Biochemist: Which surface of the target does this binder cover?

Structural biologist: It covers a patch of loops rich in histidine, glycine and proline, along with the neighbouring helices. The target is a bacterial dinitrogenase iron-molybdenum cofactor biosynthesis domain-containing protein. All the structures here are computed, and each change in binding is a model's estimate of the variant's interface, so nothing is measured.

Biochemist: The target's sequence is: MRLAIARTGNEAAQHFGHCDNFVIFDIEDNKVINQSVLQNPGHAPGVLPPFLHQQGVHVVIAGGMGQRARDLFAENNIQTITGLTGTMDQIVSAYLSNTLQATNETCAHEGHEHEHDCQHDHN

The starting minibinder, 88 residues long, is: SSELYYRLRGSQYLRAVYVDGIAIEINRRKDGRFAVVIWNEEDEDNYEFRVFRSFREARRFLLRRLRGYPRVFRALKRALREVRRLLQ

Folding the sequences together gives this model.
């Protein structure tokens, strides 16, 4: 899969549309197999989602983005993750850790939920 | 919509300004003209798109258009100086 992180300087951009470039990580078997830099084509409304789709991006990470941008990414089959900050290495490590943790935890949640609160979402 | 993706296809991104929820982007088209996009980040469907024959005309338009927004205007002047340097 291909992950793009919006970057300003050496850290994640606080706003998706306010970045210098994107750092692209190719991930297979929960490991980074390639890393490259993609220059930002501009941030005008509606430009980045189809552009990143054409680049084969599956997931975009930035500090934040507006709801319209999230909708356009969803229309282009790109998952958006916001609220992550720090260096590229810190964010990639956090992403990979969450992916690994979610895989390990999928079975444990289903067994017990109706007694106290496993009901948060079943409604 | 993706309309601007197609309108700006092949253009060179030069600079953008983001202040107080107002966004301005300056691009240079392949034919040498300057495309300017102005939008509110909370209302992106109502962007303003203009094309100018020269950088001087684009600069004049932007400064006139945004003179009522002091913080944006200051940031815009800085960005326009940087674009001018890139063109020299």
């Amino acid at each position: 899969m291909r992950l793009a992180i919006a970057r300003t300087g050496n850290e994640a951009a606080q706003h998706f549309g306010h970045c210098d470039n994107f750092v692209i990580f190719d991930i297979e078997d929960n490991k980074v197999i390639n890393q490259s830099v993609l220059q930002n084509p501009g941030h005008a409304p509606g430009v980045l989602p189809p552009f990143l789709h054409q680049q084969g991006v599956h997931v975009v990470i930035a500090g934040g983005m507006g709801q319209r941008a999230r909708d356009l990414f969803a229309e282009n089959n790109i998952q958006t993750i916001t609220g992550l900050t720090g260096t590229m290495d810190q964010i990639v490590s956090a992403y990979l850790s969450n992916t690994l943790q979610a895989t390990n935890e999928t079975c444990a949640h289903e067994g017990h939920e109706h007694e106290h609160d496993c009901q948060h979402d079943h409604n | 919509s993706s309309e601007l993706y197609y309108r700006l296809r092949g253009s060179q991104y030069l600079r953008a300004v983001y202040v107080d929820g107002i966004a301005i982007e300056i691009n240079r088209r392949k034919d040498g003209r300057f495309a300017v996009v102005i939008w509110n980040e909370e209302d992106e469907d109502n962007y303003e798109f203009r094309v100018f024959r020269s950088f001087r005309e684009a600069r004049r338009f932007l400064l006139r258009r945004l003179r009522g927004y002091p913080r944006v205007f200051r940031a815009l002047k800085r960005a326009l100086r940087e674009v001018r340097r890139l063109l020299q």

Each variant is made from the best design so far, the template, and compared with it. What happens with binder Tyr18 to Phe and Glu25 to Tyr?

Structural biologist: The pair is predicted to impair binding severely. In the template, Tyr18 on the first strand lies against target His18 and His43, hydrogen bonding to His43 and the Gly17 backbone. Binder Glu25, on the second strand, bonds to the backbone of target His43 and Ala44. Phe lacks the hydroxyl and Tyr is much bulkier than Glu, so either could disturb these bonds, but the variant has no reliable placement to check.

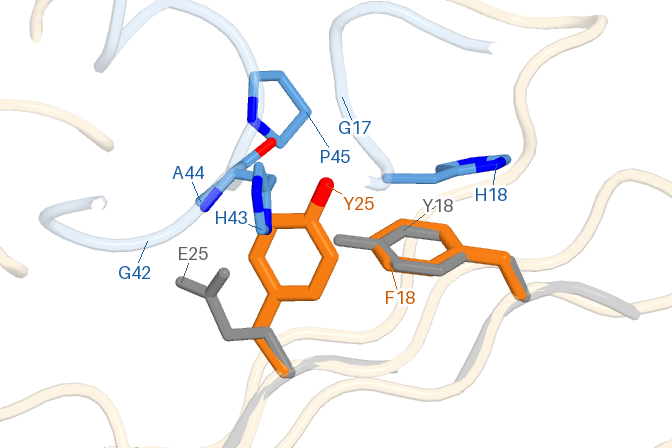
Binder Tyr18 to Phe and Glu25 to Tyr, overlaid on the template's pose near target His18, His43 and Ala44, with old side chains gray, new ones orange and target residues blue. Dashes in these pictures mark polar contacts in a single prediction; the text counts only contacts that most of the models share.

Biochemist: What about Trp39 to Thr with Asp45 to Ser in the binder?

Structural biologist: Predicted binding is greatly impaired. Trp39, on the binder's third strand, covers target His43, Ala44 and Pro45, while binder Asp45 makes a salt bridge from a loop to target Arg68. Thr offers far less surface and Ser has no charge. Either loss might be why the model cannot settle on a bound arrangement.

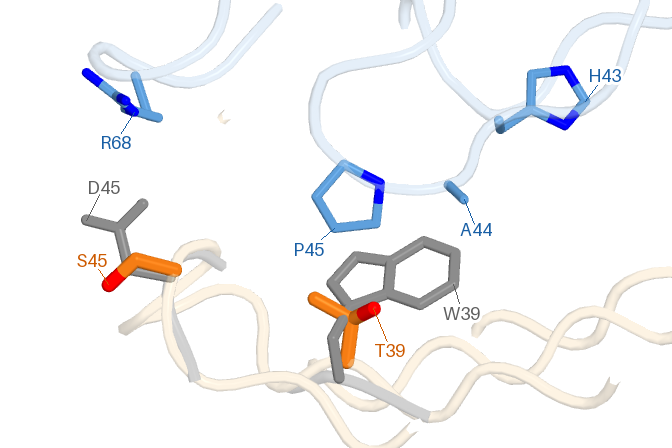
Binder Trp39 to Thr and Asp45 to Ser on the template's pose, beside target His43, Ala44, Pro45 and Arg68.

Biochemist: And binder Tyr5 to His with Glu41 to Gln?

Structural biologist: These are predicted to impair binding sharply. Tyr5, in the binder's first helix, rests on target Val47, Pro50 and Phe51 and hydrogen bonds to Gln54. The binder's loop residue Glu41 bonds to target His18. A smaller, more polar ring may suit that hydrophobic patch poorly, though the new contacts are uncertain and Gln could also contribute.

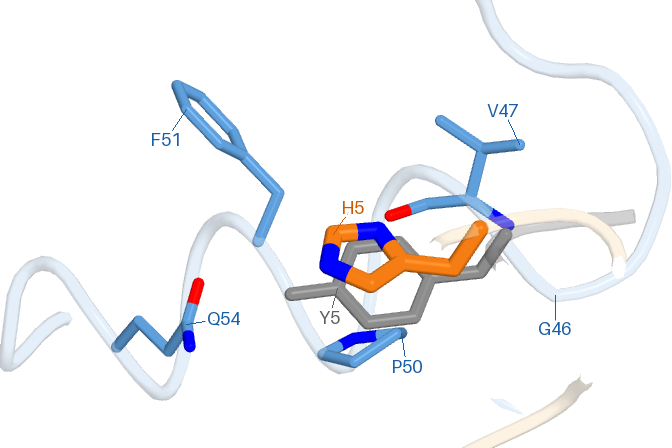
Binder Tyr5 to His, with target Val47, Pro50, Phe51 and Gln54.

Biochemist: How does binder Ser1 to Thr fare alongside Glu41 to His?

Structural biologist: A large impairment of binding is predicted, with no dependable structure for the complex. Binder Ser1 only grazes target Pro45, Gly46, Arg68 and Leu72. Replacing the carboxylate that bonds to target His18 seems the likelier cause, but the two mutations are not separated.

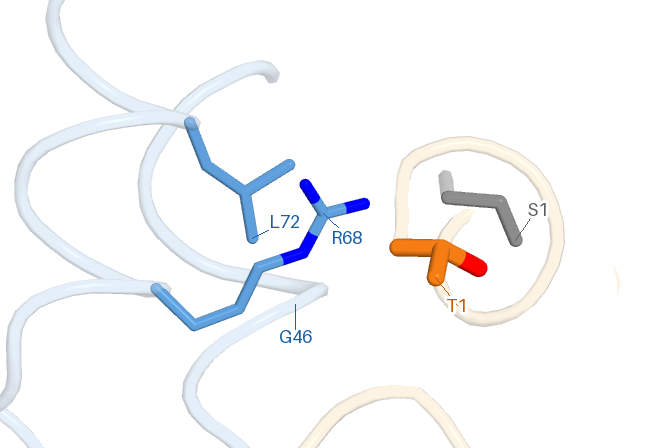
Binder Ser1 to Thr, near target Gly46, Arg68 and Leu72.

Biochemist: Suppose the binder takes Tyr13 to Met and Glu25 to Tyr.

Structural biologist: That is predicted to impair binding heavily. Tyr13, on the binder's first strand, lies over target Pro41 and Gly42, where a flat ring suits the proline and the exposed backbone. Met gives up that ring, and Tyr at binder position 25 may crowd the same loop. Both are inferences, since the variant's position is unresolved.

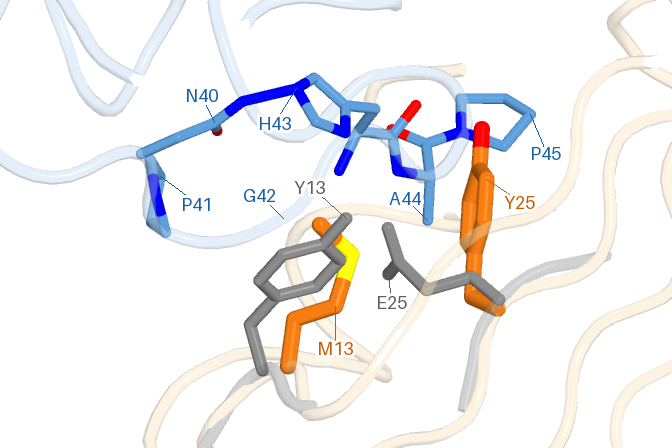
Binder Tyr13 to Met and Glu25 to Tyr on the template's pose, along the target loop from Asn40 to Pro45.

Biochemist: What comes of binder Tyr13 to Asp with Val37 to Ser?

Structural biologist: Binding is predicted to be strongly impaired. Besides the ring over target Pro41 and Gly42, this removes the binder's third-strand valine, which sits against target Ala44. Both replacements are small and polar, so they probably leave the loop poorly covered. No convincing complex emerges.

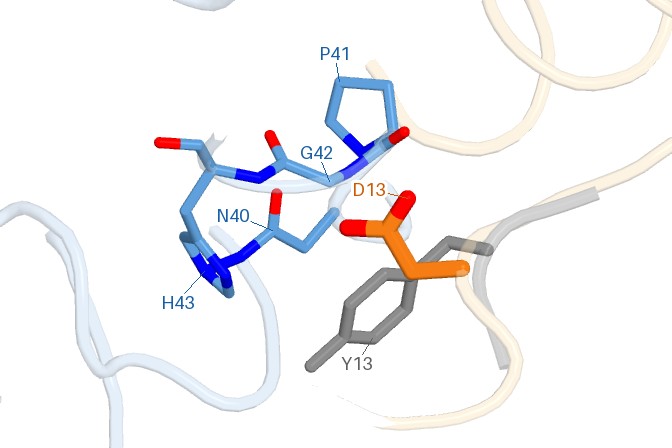
Binder Tyr13 to Asp on the template's pose, by target Pro41 and Gly42.

Biochemist: And binder Glu25 to Phe by itself?

Structural biologist: This single mutation is predicted to impair binding greatly. Glu25 fits against target Gly42 and Ala44 while bonding to the loop's backbone, and a Phe side chain cannot make those bonds. The model cannot place the variant reliably, but the result suggests that a large ring here could also account for both variants carrying Tyr25.

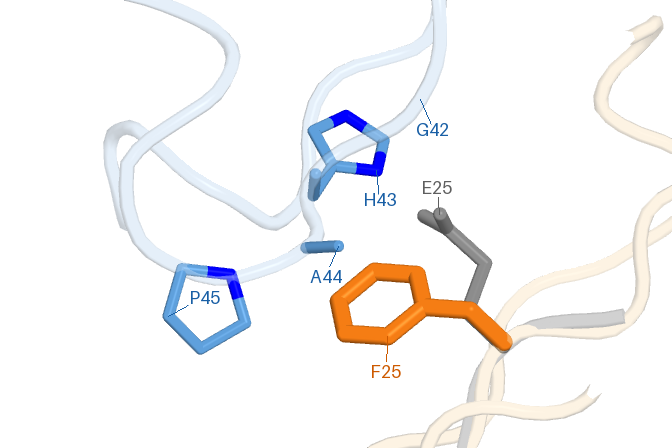
Binder Glu25 to Phe on the template's pose, facing target Gly42, His43 and Ala44.

Biochemist: What does binder Ser2 to Tyr do?

Structural biologist: It is predicted to improve binding, and this variant becomes the template. Ser2, just ahead of the binder's first helix, only brushes target Gly46 and Pro50. Tyr reaches further, setting its ring against target Pro50 and Leu72 and hydrogen bonding to Glu75 and Asn76. A nonpolar ring with a polar tip appears well matched to this hydrophobic spot and its polar rim.

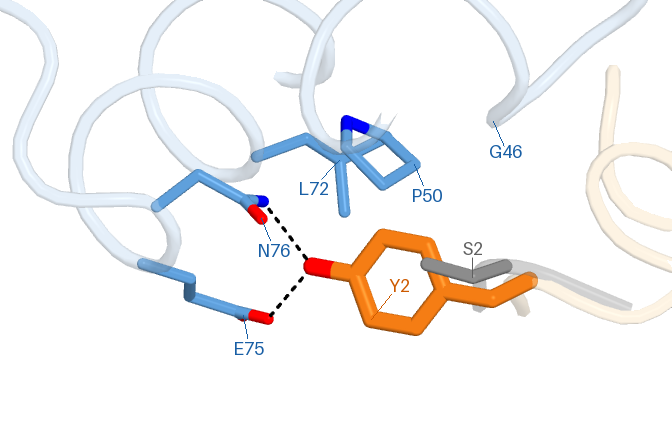
Binder Ser2 to Tyr, with target Pro50, Leu72, Glu75 and Asn76.

Biochemist: From there, what about binder Tyr2 to Ile and Asp45 to Glu?

Structural biologist: Together they are predicted to impair binding severely. Ile still meets target Pro50 but loses Leu72 and the bonds to Glu75 and Asn76. Binder Glu45 keeps the salt bridge to target Arg68. The contacts therefore point to the lost tyrosine, although a cost from the longer acid cannot be excluded.

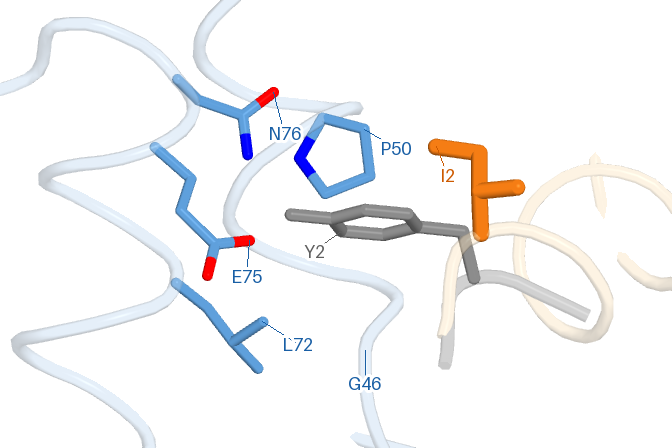
Binder Tyr2 to Ile, beside target Pro50, Leu72, Glu75 and Asn76.

Biochemist: How about binder Val37 to Pro with Glu44 to Arg?

Structural biologist: The prediction is much impaired binding, without a trustworthy placement. In the template, Val37 touches target Ala44, and the loop residue Glu44 leans on target Pro45. Proline removes a backbone hydrogen bond donor and may distort the binder's strand, while Arg brings positive charge near target Arg68. Either could be responsible.

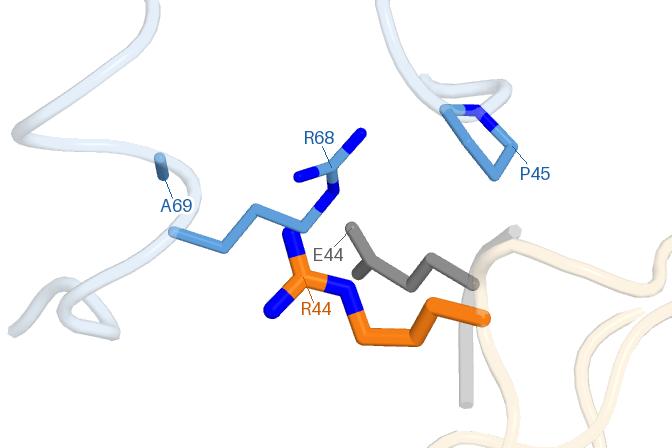
Binder Glu44 to Arg on the template's pose, near target Pro45, Arg68 and Ala69.

Biochemist: And Ala23 to Ser with Glu25 to Gln in the binder?

Structural biologist: Binding is predicted to improve, so both join Tyr2 in the template. Gln25 keeps the backbone bonds to target His43 and Ala44 and the contact with Gly42, and adds a bond to the Pro41 backbone. An amide can donate as well as accept hydrogen bonds, which plausibly suits this loop. On the same binder strand, Ser23 lightly touches target His43, where Ala had no consistent contact, so Gln cannot take sole credit. Meanwhile binder Leu4 loses contact with target Ala44, and binder Tyr18 loses its bond to target His43.

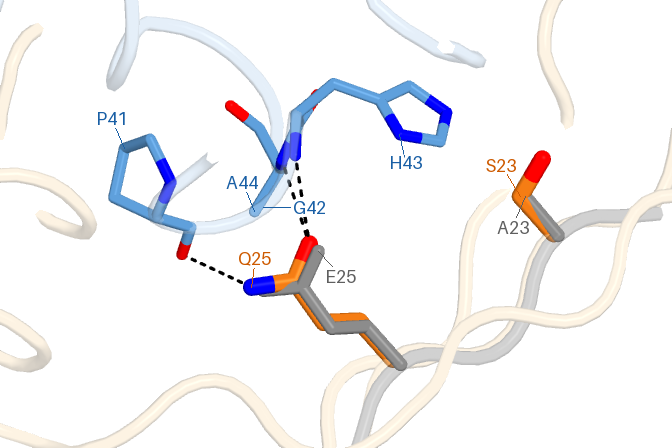
Binder Ala23 to Ser and Glu25 to Gln, with target Pro41, Gly42, His43 and Ala44.

Biochemist: What is the effect of binder Ala16 to Leu?

Structural biologist: It is predicted to impair binding sharply. Ala16, on the binder's first strand, only just reaches target His43. Leu may be too large for the space beside that histidine, or may displace neighbouring binder side chains. The modelled complex is too uncertain to say which.

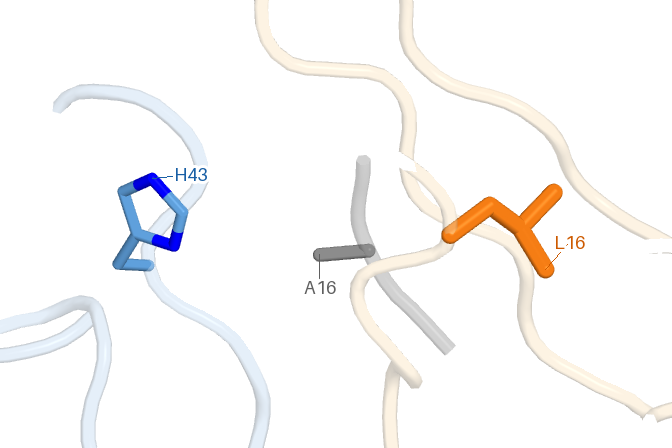
Binder Ala16 to Leu on the template's pose, next to target His43.

Biochemist: And binder Tyr5 to Pro?

Structural biologist: That strongly impairs predicted binding. Pro sits against target Gly46 and Val47, giving up Pro50, Phe51 and the bond to Gln54. Binder Tyr2 also slips off target Pro50, although binder Leu4 regains target Ala44. The patch seems to need tyrosine's reach and aromatic face, and proline may also alter the start of the helix.

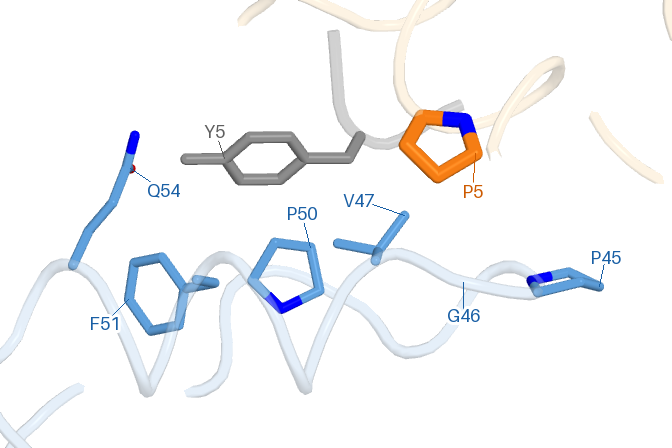
Binder Tyr5 to Pro, with target Gly46, Val47, Pro50, Phe51 and Gln54.

Biochemist: What if the binder has Tyr5 to Arg and Glu41 to Val?

Structural biologist: The model predicts greatly impaired binding and finds no clear way to seat the binder. Arg is long, but brings charge to the patch of target Val47, Pro50 and Phe51 that Tyr covers. Val cannot make the hydrogen bond that Glu41 forms with target His43 in this template. Both may matter.

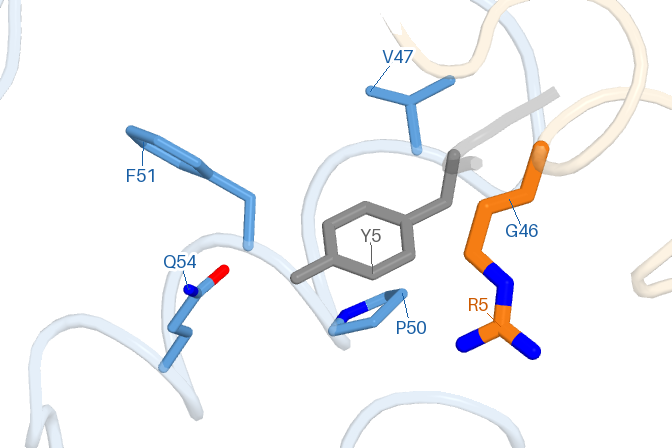
Binder Tyr5 to Arg, near target Val47, Pro50, Phe51 and Gln54.

Biochemist: How do binder Leu8 to Ala and Trp39 to Leu turn out?

Structural biologist: They are predicted to impair binding by a wide margin. Leu8, in the binder's first helix, skims target Ala44 and Val47, whereas binder Trp39 spans target His43 to Pro45. Leu is hydrophobic but probably too small to replace that indole. With no firm structure and both residues shrinking together, this remains tentative.

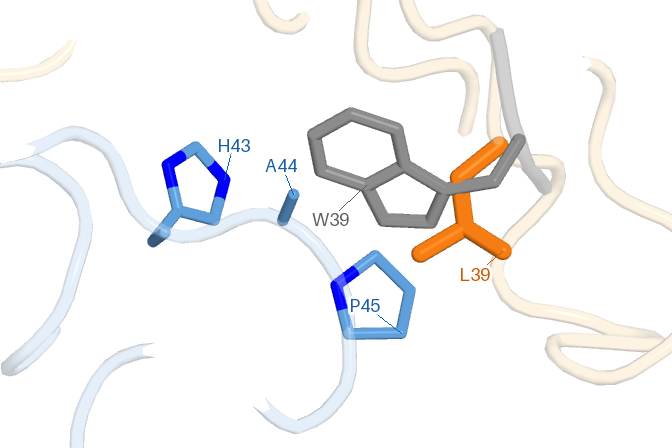
Binder Trp39 to Leu on the template's pose, by target His43, Ala44 and Pro45.

Biochemist: What about binder Ser1 to Met with Tyr13 to Ala?

Structural biologist: A severe impairment of binding is predicted. Binder Ser1 has only glancing contact with target Pro45 and Gly46, while Ala removes the ring lying over target Pro41 and Gly42. The new contacts cannot be read reliably. Losing the ring would fit the Met and Asp variants at binder position 13, though each also carries another mutation.

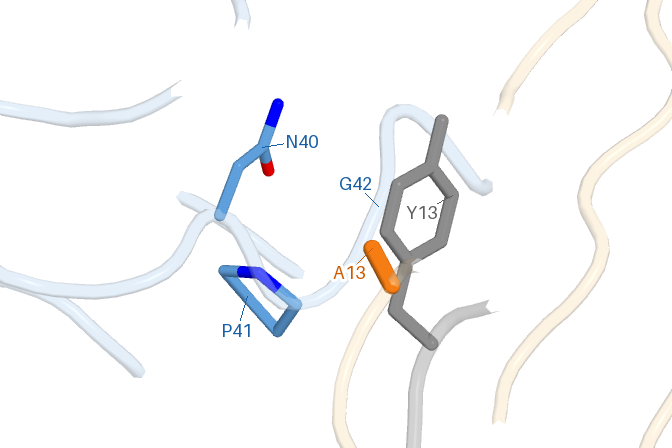
Binder Tyr13 to Ala, with target Asn40, Pro41 and Gly42.

Biochemist: And binder Arg33 to Lys with Tyr69 to Arg?

Structural biologist: These are predicted to improve binding, and both enter the template. Position 33 is on the binder's third strand and 69 is in a loop, and neither has a consistent target contact before or after. Binder Leu4 regains its contact with target Ala44, but the contacts do not really explain the gain.

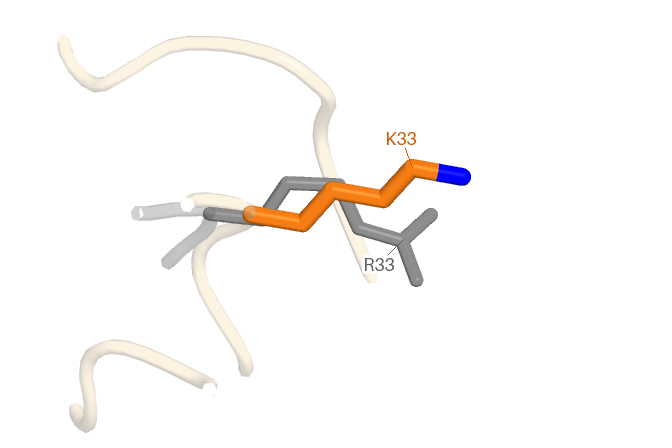
Binder Arg33 to Lys, with no target residue close enough to draw.

Biochemist: What happens with binder Arg9 to Lys and Leu86 to Glu?

Structural biologist: Predicted binding is heavily impaired, and the binder's placement becomes uncertain. Neither Arg9, in a loop, nor Leu86, in the third helix, steadily touches the target, so the contacts offer no explanation. Swapping a leucine for a charged residue might unsettle the binder's own fold.

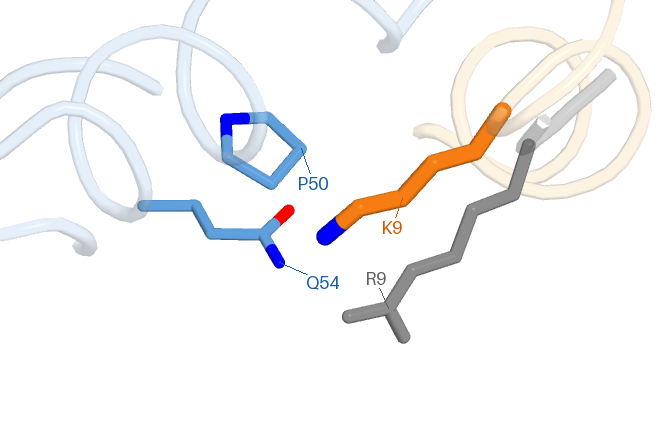
Binder Arg9 to Lys on the template's pose, with target Pro50 and Gln54.

Biochemist: Which design comes out best overall?

Structural biologist: The one carrying Ser2 to Tyr, Ala23 to Ser, Glu25 to Gln, Arg33 to Lys and Tyr69 to Arg. It is predicted to bind far better than the starting design, and its interface is modelled with confidence. Its sequence is: SYELYYRLRGSQYLRAVYVDGISIQINRRKDGKFAVVIWNEEDEDNYEFRVFRSFREARRFLLRRLRGRPRVFRALKRALREVRRLLQ

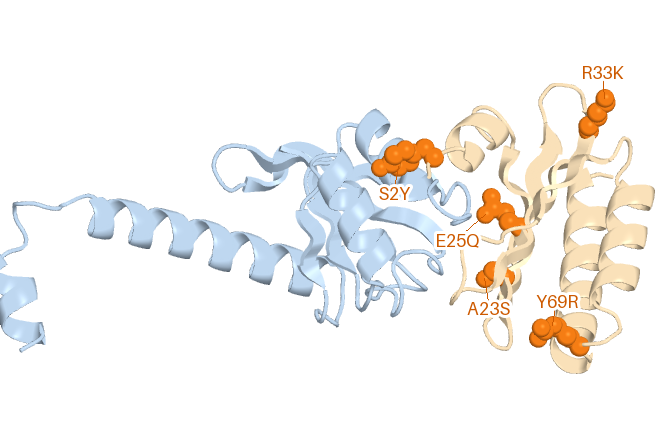
The whole final complex, with the target pale blue, the binder pale orange and side chains that differ from the start as orange spheres.

Biochemist: So what does this target want from a binder?

Structural biologist: The predictions favor a close fit around the target loop from Pro41 to Pro45. A slim polar side chain at binder position 25, Gln in the best design, bonds to its backbone, while binder Tyr13, Trp39, Val37, Leu4 and Glu44 cover it. On the target's helices they favor tyrosines at binder positions 2 and 5, with rings around target Pro50 and hydrogen bonds to Glu75, Asn76 and Gln54. At the edges, binder Tyr18 rests on target His18, binder Glu41 bonds to target His18 and His43, and an acid at binder position 45 pairs with target Arg68.

In the binder, the clearest things to avoid are an aromatic ring at 25, added bulk at 16 and proline at 5. Paired mutations also argue, less directly, against giving up the aromatics at 2, 13 and 39 or the glutamate at 41.